Side-chain replacements in a nanobody against an Anaerococcus ATP-cone protein

The starting design is a nanobody that rests its three CDR loops and part of its framework against a largely helical face of an ATP-cone domain-containing protein from Anaerococcus. All structures and outcomes here are computed predictions, untested by experiment.

Target sequence, possibly a single domain: MTEKILTLLKEFLKNNNIEDLDIGEIMKSLSVDAIMSMISGNDEYVVKKNGNLEKFNADKLSRSIKNAADMAGMQLNSSDIAIILKDVADKLFHGDKKRLTRTNEVRNIVIDTLANEGFSKIRDAYEAYAQSQN

Starting nanobody: ELQLVESGGGLVQAGGSLTVSCAASGRTISNFALGWSRQAPGKERELVAVIRSDGSTYYADTVKGRFTISRDNAKNTLYLQMNSLKPEDTAMYYCAASDDDDLGKYYWGQGTQVTVSG

Predicted structure:
Amino acid sequence: MTEKILTLLKEFLKNNNIEDLDIGEIMKSLSVDAIMSMISGNDEYVVKKNGNLEKFNADKLSRSIKNAADMAGMQLNSSDIAIILKDVADKLFHGDKKRLTRTNEVRNIVIDTLANEGFSKIRDAYEAYAQSQN
Amino acid sequence: ELQLVESGGGLVQAGGSLTVSCAASGRTISNFALGWSRQAPGKERELVAVIRSDGSTYYADTVKGRFTISRDNAKNTLYLQMNSLKPEDTAMYYCAASDDDDLGKYYWGQGTQVTVSG
């Protein structure tokens, strides 16, 4: 069953882009590893709420953390931001090989990382704007 | 892109009430988390209130029970009703929006001044 679905998706991707698939829907049937086996390269990806795939962008994440710091009346130096981003990326992608995550997972890991690293005021501002999927 | 413009600021006596508004253009706000921050002269900016797309809210302890955040998605507008105003509420009030699905994308307004005398 899973092998047949994977084979059909590989045939589809011969003429179509992975970004055109509803990856969120496909992940209900296939593992992250199976999906990532169909994607060449080493880029890391985020599955958006609409099911579409977007390349992970550390600069966007850095900016969201800086904005939350600004809202909390705190300044982060570049060393602090680099440590936070590294810790978030490590948790999201489990070292070198995991290359797919979800938008809500990114948000939750950022919240936890900020709290664990002593940036609770920034975490509160970040969490206030975070939109959970209950 | 989304643009935010605040209005409704002014001078008000302590104990009074004031509503500030934030008009959005360029994009609809229905999927955004929207919020207010404020900055008093010589002080750090502070988060005041947030309303999320599902209607859930956050309030800073300093304004809880006195301020009410609301949104009107049909008018593409965010509001902050401020009651029982204190001189300590005097600040520039800024509107902000965050697209939760576009990680790191924040939009800010230019601010509206609220001054509470007495």

Numbering runs sequentially along each chain, without an antibody scheme. The binder's Ala33, Leu47, Val50, Arg52, Tyr58 and Ser98 gather around the target stretch from Ala125 to Gln131. Framework residues meet target Asp70, Met71 and Gly73, while the CDR3 aspartates at 100 to 102 reach target Lys48, Lys49, Lys60 and Arg107. Each mutant is built on and compared with the incumbent, the best design so far.

The first mutant combines R52Y and Y58F, and comes out far behind in the prediction. In the starting binder, Arg52 hydrogen-bonds to the backbone of target Ala128 and Ala130, and Tyr58 leans on Ala128. The mutant cannot be placed reliably, so its contacts are unknown, and neither replacement can be blamed alone.

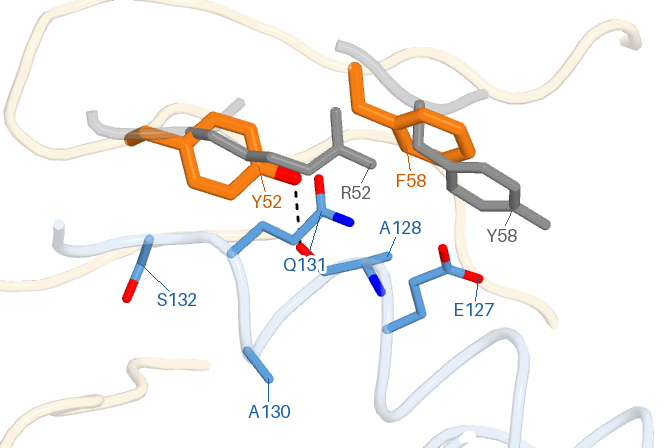
R52Y and Y58F near target Ala128, Ala130 and Gln131, with old side chains gray, new ones orange and target residues blue. Each close-up shows one of several predicted models, with close polar atoms joined by dashes; the text goes by what most predictions agree on, which may be fewer bonds.

Pairing R52T with G104W leaves the prediction about level. Binder Thr52 gives up the arginine's hydrogen bonds, while Trp104 rests against target Lys60, which glycine only grazed. Elsewhere, salt bridges to target Asp70 and Arg107 go and one to Lys48 appears. Gains and losses may cancel, and the starting design stays.

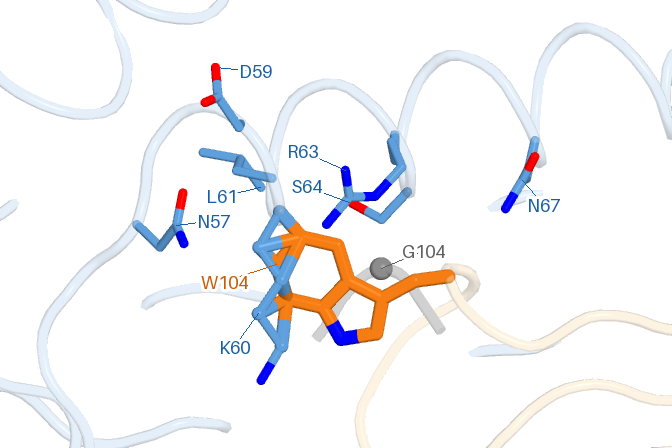
G104W beside target Lys60, Arg63, Ser64 and Asn67.

With V50R and Y106T, the design falls far behind. Binder Val50 had sat against target Ala128 and Tyr129, and binder Tyr106 against target Ser64, Asn67, Met71 and Tyr129. No dependable arrangement emerges for the mutant. Burying a long, charged arginine could be costly, but the pair does not separate the two effects.

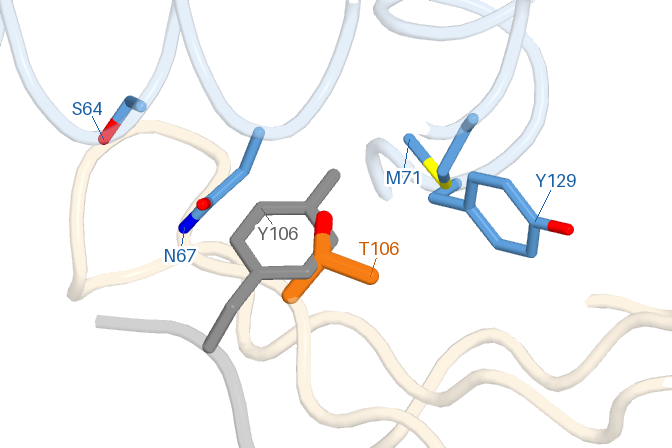
Y106T among target Ser64, Asn67, Met71 and Tyr129.

V50Y alone comes out far behind in the prediction. This complex is also too uncertain to read for contacts. A reasonable inference is that the space valine fills beside target Ala128 and Tyr129 cannot hold an aromatic ring.

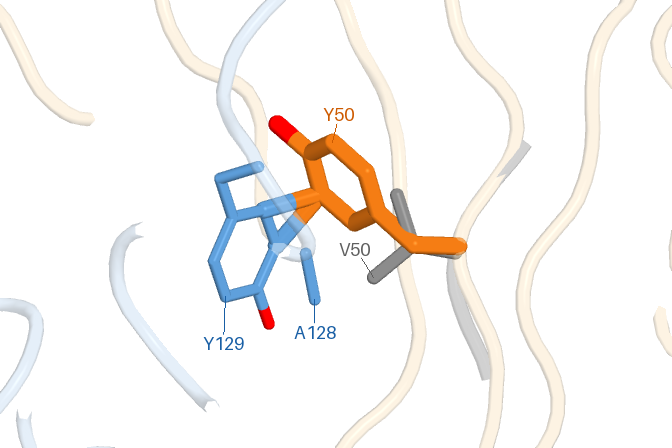
V50Y facing target Ala128 and Tyr129.

The G104D mutant comes out ahead and becomes the incumbent. Where glycine hardly reached the target, binder Asp104 lies against target Lys60 and Arg63, forms a salt bridge with Arg63 and makes a backbone hydrogen bond to Asn67. A carboxylate suits this basic stretch of helix, which probably outweighs the hydrogen bonds lost at target Gly73 and Gln131.

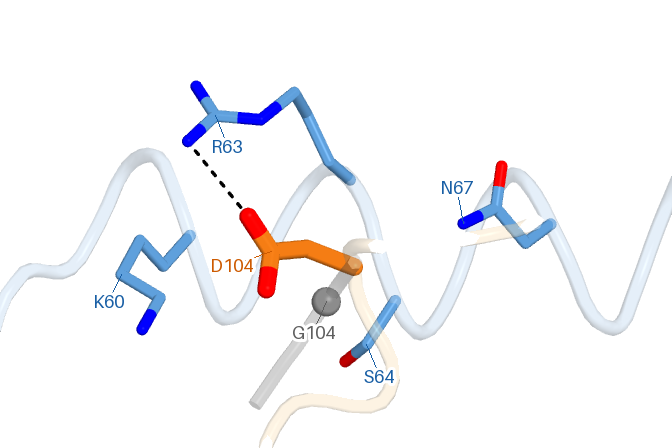
G104D with target Lys60, Arg63, Ser64 and Asn67.

Y106K makes little difference to the prediction and is not kept. Lysine touches target Asn67 and Met71 just as the incumbent's tyrosine does, suggesting that the aromatic ring is dispensable here.

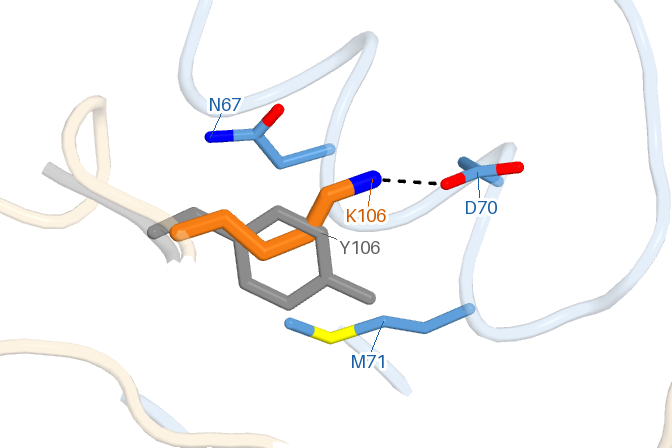
Y106K near target Asn67, Asp70 and Met71.

In CDR1, G35Y puts the mutant far behind. Binder Gly35 only brushes target Tyr129, and with tyrosine in its place the nanobody finds no trustworthy position. The glycine may matter for the room it leaves.

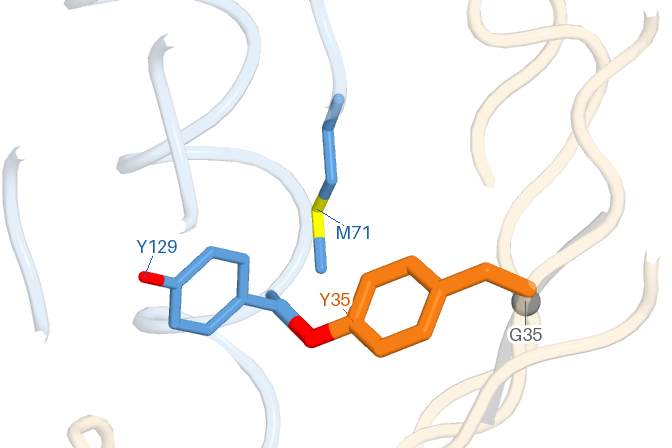
G35Y beside target Met71 and Tyr129.

The V50M replacement ends up far behind in the prediction. Methionine still contacts target Ala128 and Tyr129, but binder Arg45 and Asp102 lose their salt bridges to target Asp70 and Lys48, respectively. The longer side chain plausibly shifts the whole nanobody, so being nonpolar seems insufficient at this position.

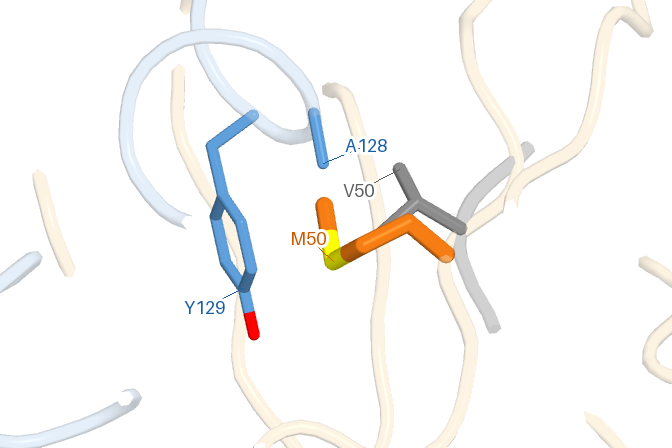
V50M against target Ala128 and Tyr129.

S98V, in CDR3, comes out ahead and is carried forward alongside G104D. Serine and valine both lie against target Tyr129, so the contacts alone do not explain the gain. A nonpolar side chain may simply be a better neighbor for that ring than a partly buried hydroxyl.

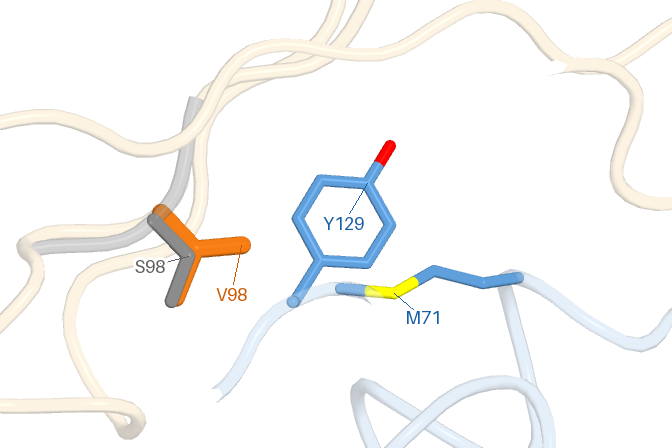
S98V near target Met71 and Tyr129.

With D100E, the mutant roughly ties the incumbent and is set aside. The longer acid keeps the backbone hydrogen bond to target Arg107 but loses the one to Lys49. Binder Asp101 also loses its hydrogen bond to that lysine, apparently at little net cost.

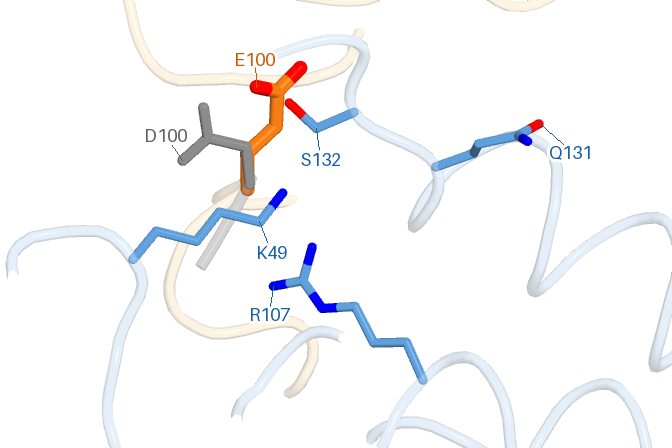
D100E with target Lys49, Arg107 and Gln131.

D104W comes out behind in the prediction. Tryptophan spreads over a broad patch that includes target Ser64, Met71, Tyr126 and Tyr129, but gives up the contact with Lys60 and the salt bridge to Arg63. The extra packing does not appear to repay the lost charge pairing.

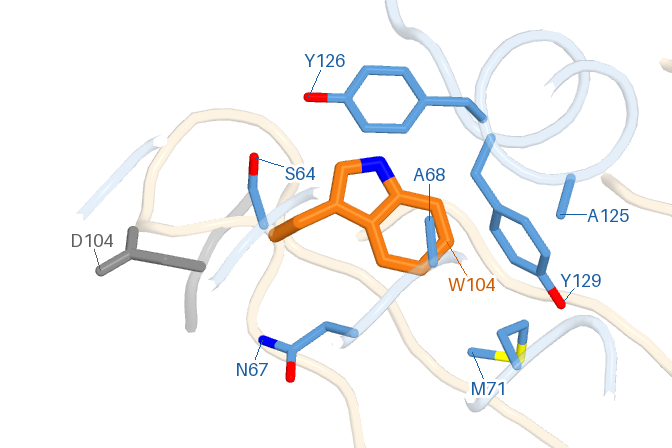
D104W among target Ser64, Asn67, Met71, Tyr126 and Tyr129.

In CDR2, R52W leaves the design behind the incumbent. Tryptophan retains a hydrogen bond to the backbone of target Ala128 and lies along Tyr129 to Ser132. However, binder Ala33 and Leu47 lose their packing against target Tyr129 and Ala125, respectively. The bulky ring may make its contacts at its neighbors' expense.

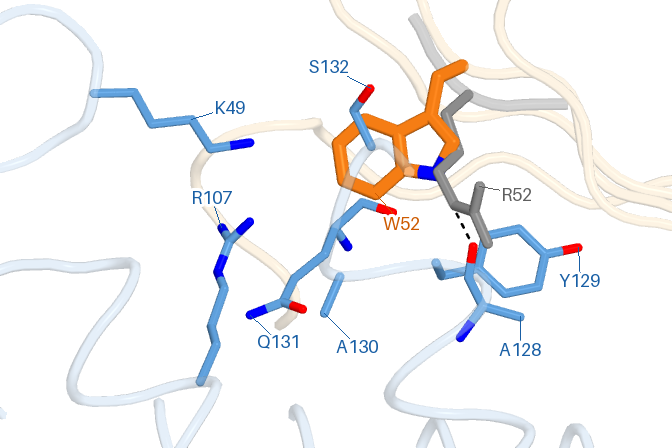
R52W along target Ala128 to Ser132.

Together, L103I and D104S come out behind. Binder Leu103 had touched target Arg107, Tyr126 and Ala130, whereas isoleucine touches Ser64 and Tyr126 and loses the backbone hydrogen bond to Asn67. Binder Ser104 keeps its own bond to that asparagine but has no charge to pair with target Arg63. Either change could be responsible.

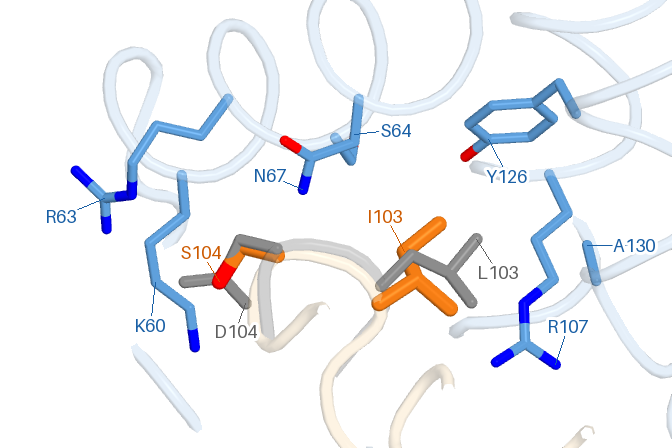
L103I and D104S near target Arg63, Asn67, Arg107 and Tyr126.

The mutant carrying D100E and Y106A comes out ahead in the prediction, and both replacements join the incumbent. Binder Glu100 again keeps the backbone bond to target Arg107. Binder Ala106 touches only target Asn67, surrendering tyrosine's contacts with Asp70 and Met71. Meanwhile, binder Gly35 gains a backbone hydrogen bond to target Tyr129, and target Met71 gains a hydrogen bond from binder Ser37 to its backbone and packing from binder Val98. Since D100E alone was level, the alanine is the likelier cause, perhaps by letting this face settle closer, although the two could act jointly.

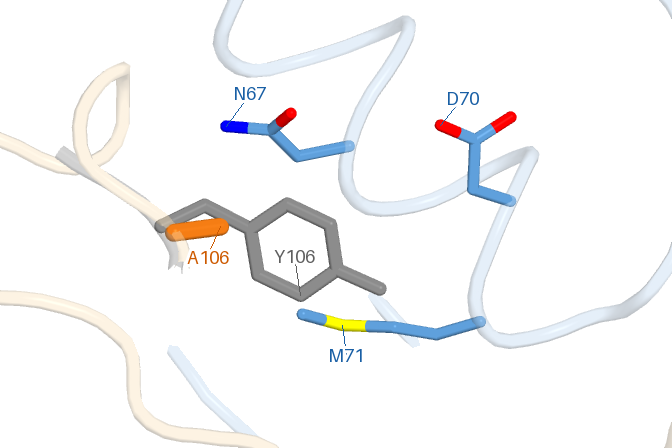
Y106A beside target Asn67, Asp70 and Met71.

Combining L34V with A106D drops the design far behind. Binder residue 34 still only skims target Tyr129, and binder Asp106 still meets target Asn67. The binder's Gly35 hydrogen bond disappears, though, as does the contact of its Trp108 with target Asp70. An acid near Asp70 might be repelled, or valine might disturb the adjacent glycine; the pair cannot tell these apart.

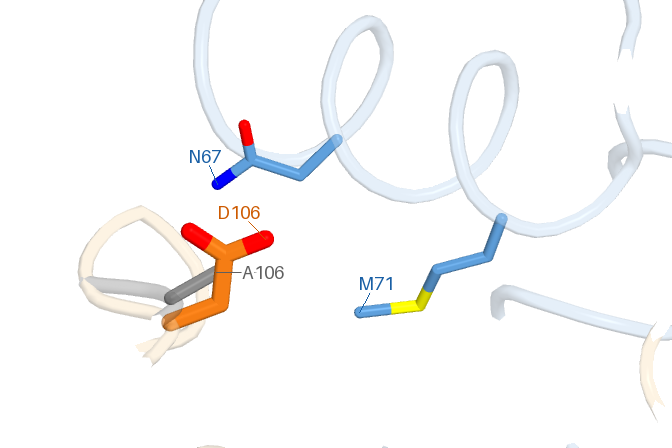
A106D near target Asn67 and Met71.

D102Y with D104E finishes behind in the prediction. Binder Glu104 preserves the aspartate's contacts, including the salt bridge to target Arg63. Binder Tyr102 rests on target Lys60 and Val106 and removes a like-charge approach to Glu54, but forfeits salt bridges to Lys48 and Lys60. That loss is a plausible cause, though neither replacement is tested alone.

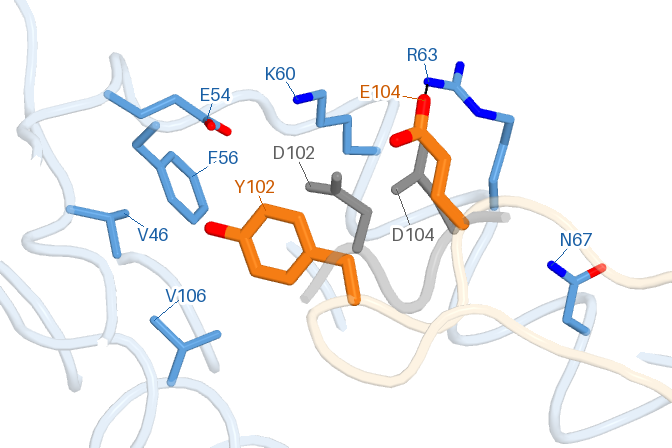
D102Y and D104E with target Glu54, Lys60, Arg63 and Val106.

For L34M plus D54N, the prediction is essentially unchanged, and the incumbent stays. Binder Met34, like leucine, scarcely reaches target Tyr129. Binder Asn54 grazes target Ser132 and Gln133, where aspartate had no lasting contact. The binder's Gly35 hydrogen bond is lost here too, so that bond alone is unlikely to be decisive.

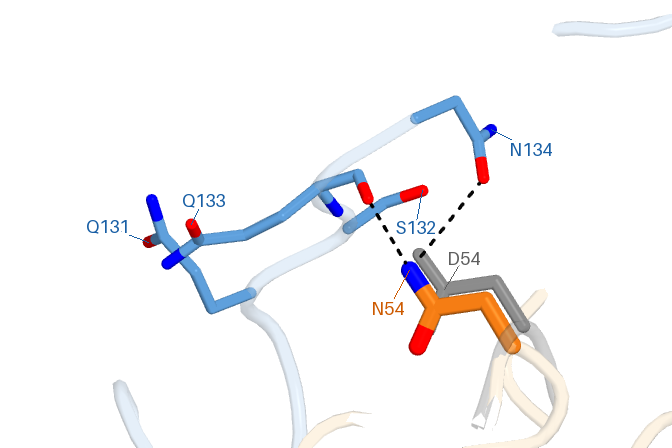
D54N near target Gln131 to Asn134.

S30D and A33G together come out about even with the incumbent and are not adopted. Binder position 30 has no stable contact with either side chain. Glycine at 33 loses most of alanine's contact with target Tyr129, which the interface seems to tolerate.

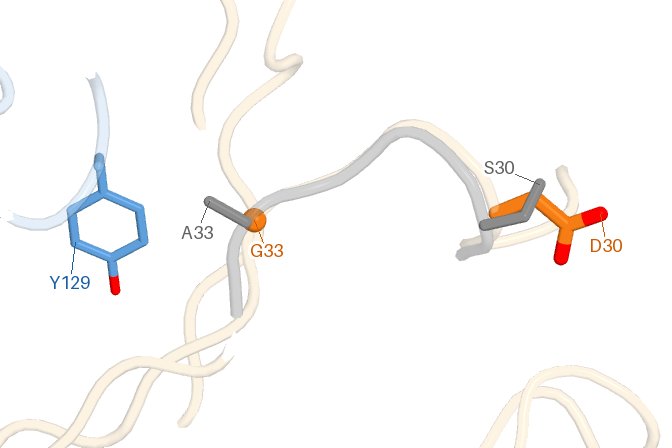
S30D and A33G, shown with target Tyr129.

The best design overall carries S98V, D100E, G104D and Y106A. It comes out far ahead of the start in the prediction, with a confidently modelled interface.

Final nanobody: ELQLVESGGGLVQAGGSLTVSCAASGRTISNFALGWSRQAPGKERELVAVIRSDGSTYYADTVKGRFTISRDNAKNTLYLQMNSLKPEDTAMYYCAAVDEDDLDKAYWGQGTQVTVSG

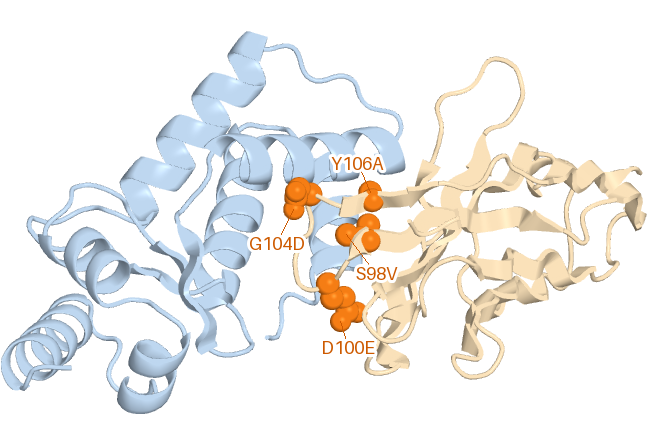
The final complex, with the target pale blue, the binder pale orange and side chains that differ from the start as orange spheres.

Against this target, the predictions favor an acidic CDR3 facing the basic residues. Binder Asp102 pairs with target Lys48 and Lys60, and binder Asp104 with target Arg63. Between them, Leu103 lies against target Arg107, Tyr126 and Ala130. Either acid serves at binder position 100, whereas mutants that remove the charge at 102 or 104 fall behind.

Around target Met71, Ala128 and Tyr129, the predictions favor a compact, mostly nonpolar binder surface: glycine at 35, valine at 50 and 98, and alanine at nearby 106, with Arg52 hydrogen-bonding to the target backbone. They disfavor larger side chains at 35 and 50, tryptophan at 52 and, less certainly, an acid at 106. A close fit with paired charges fares better here than extra contact from bulky side chains.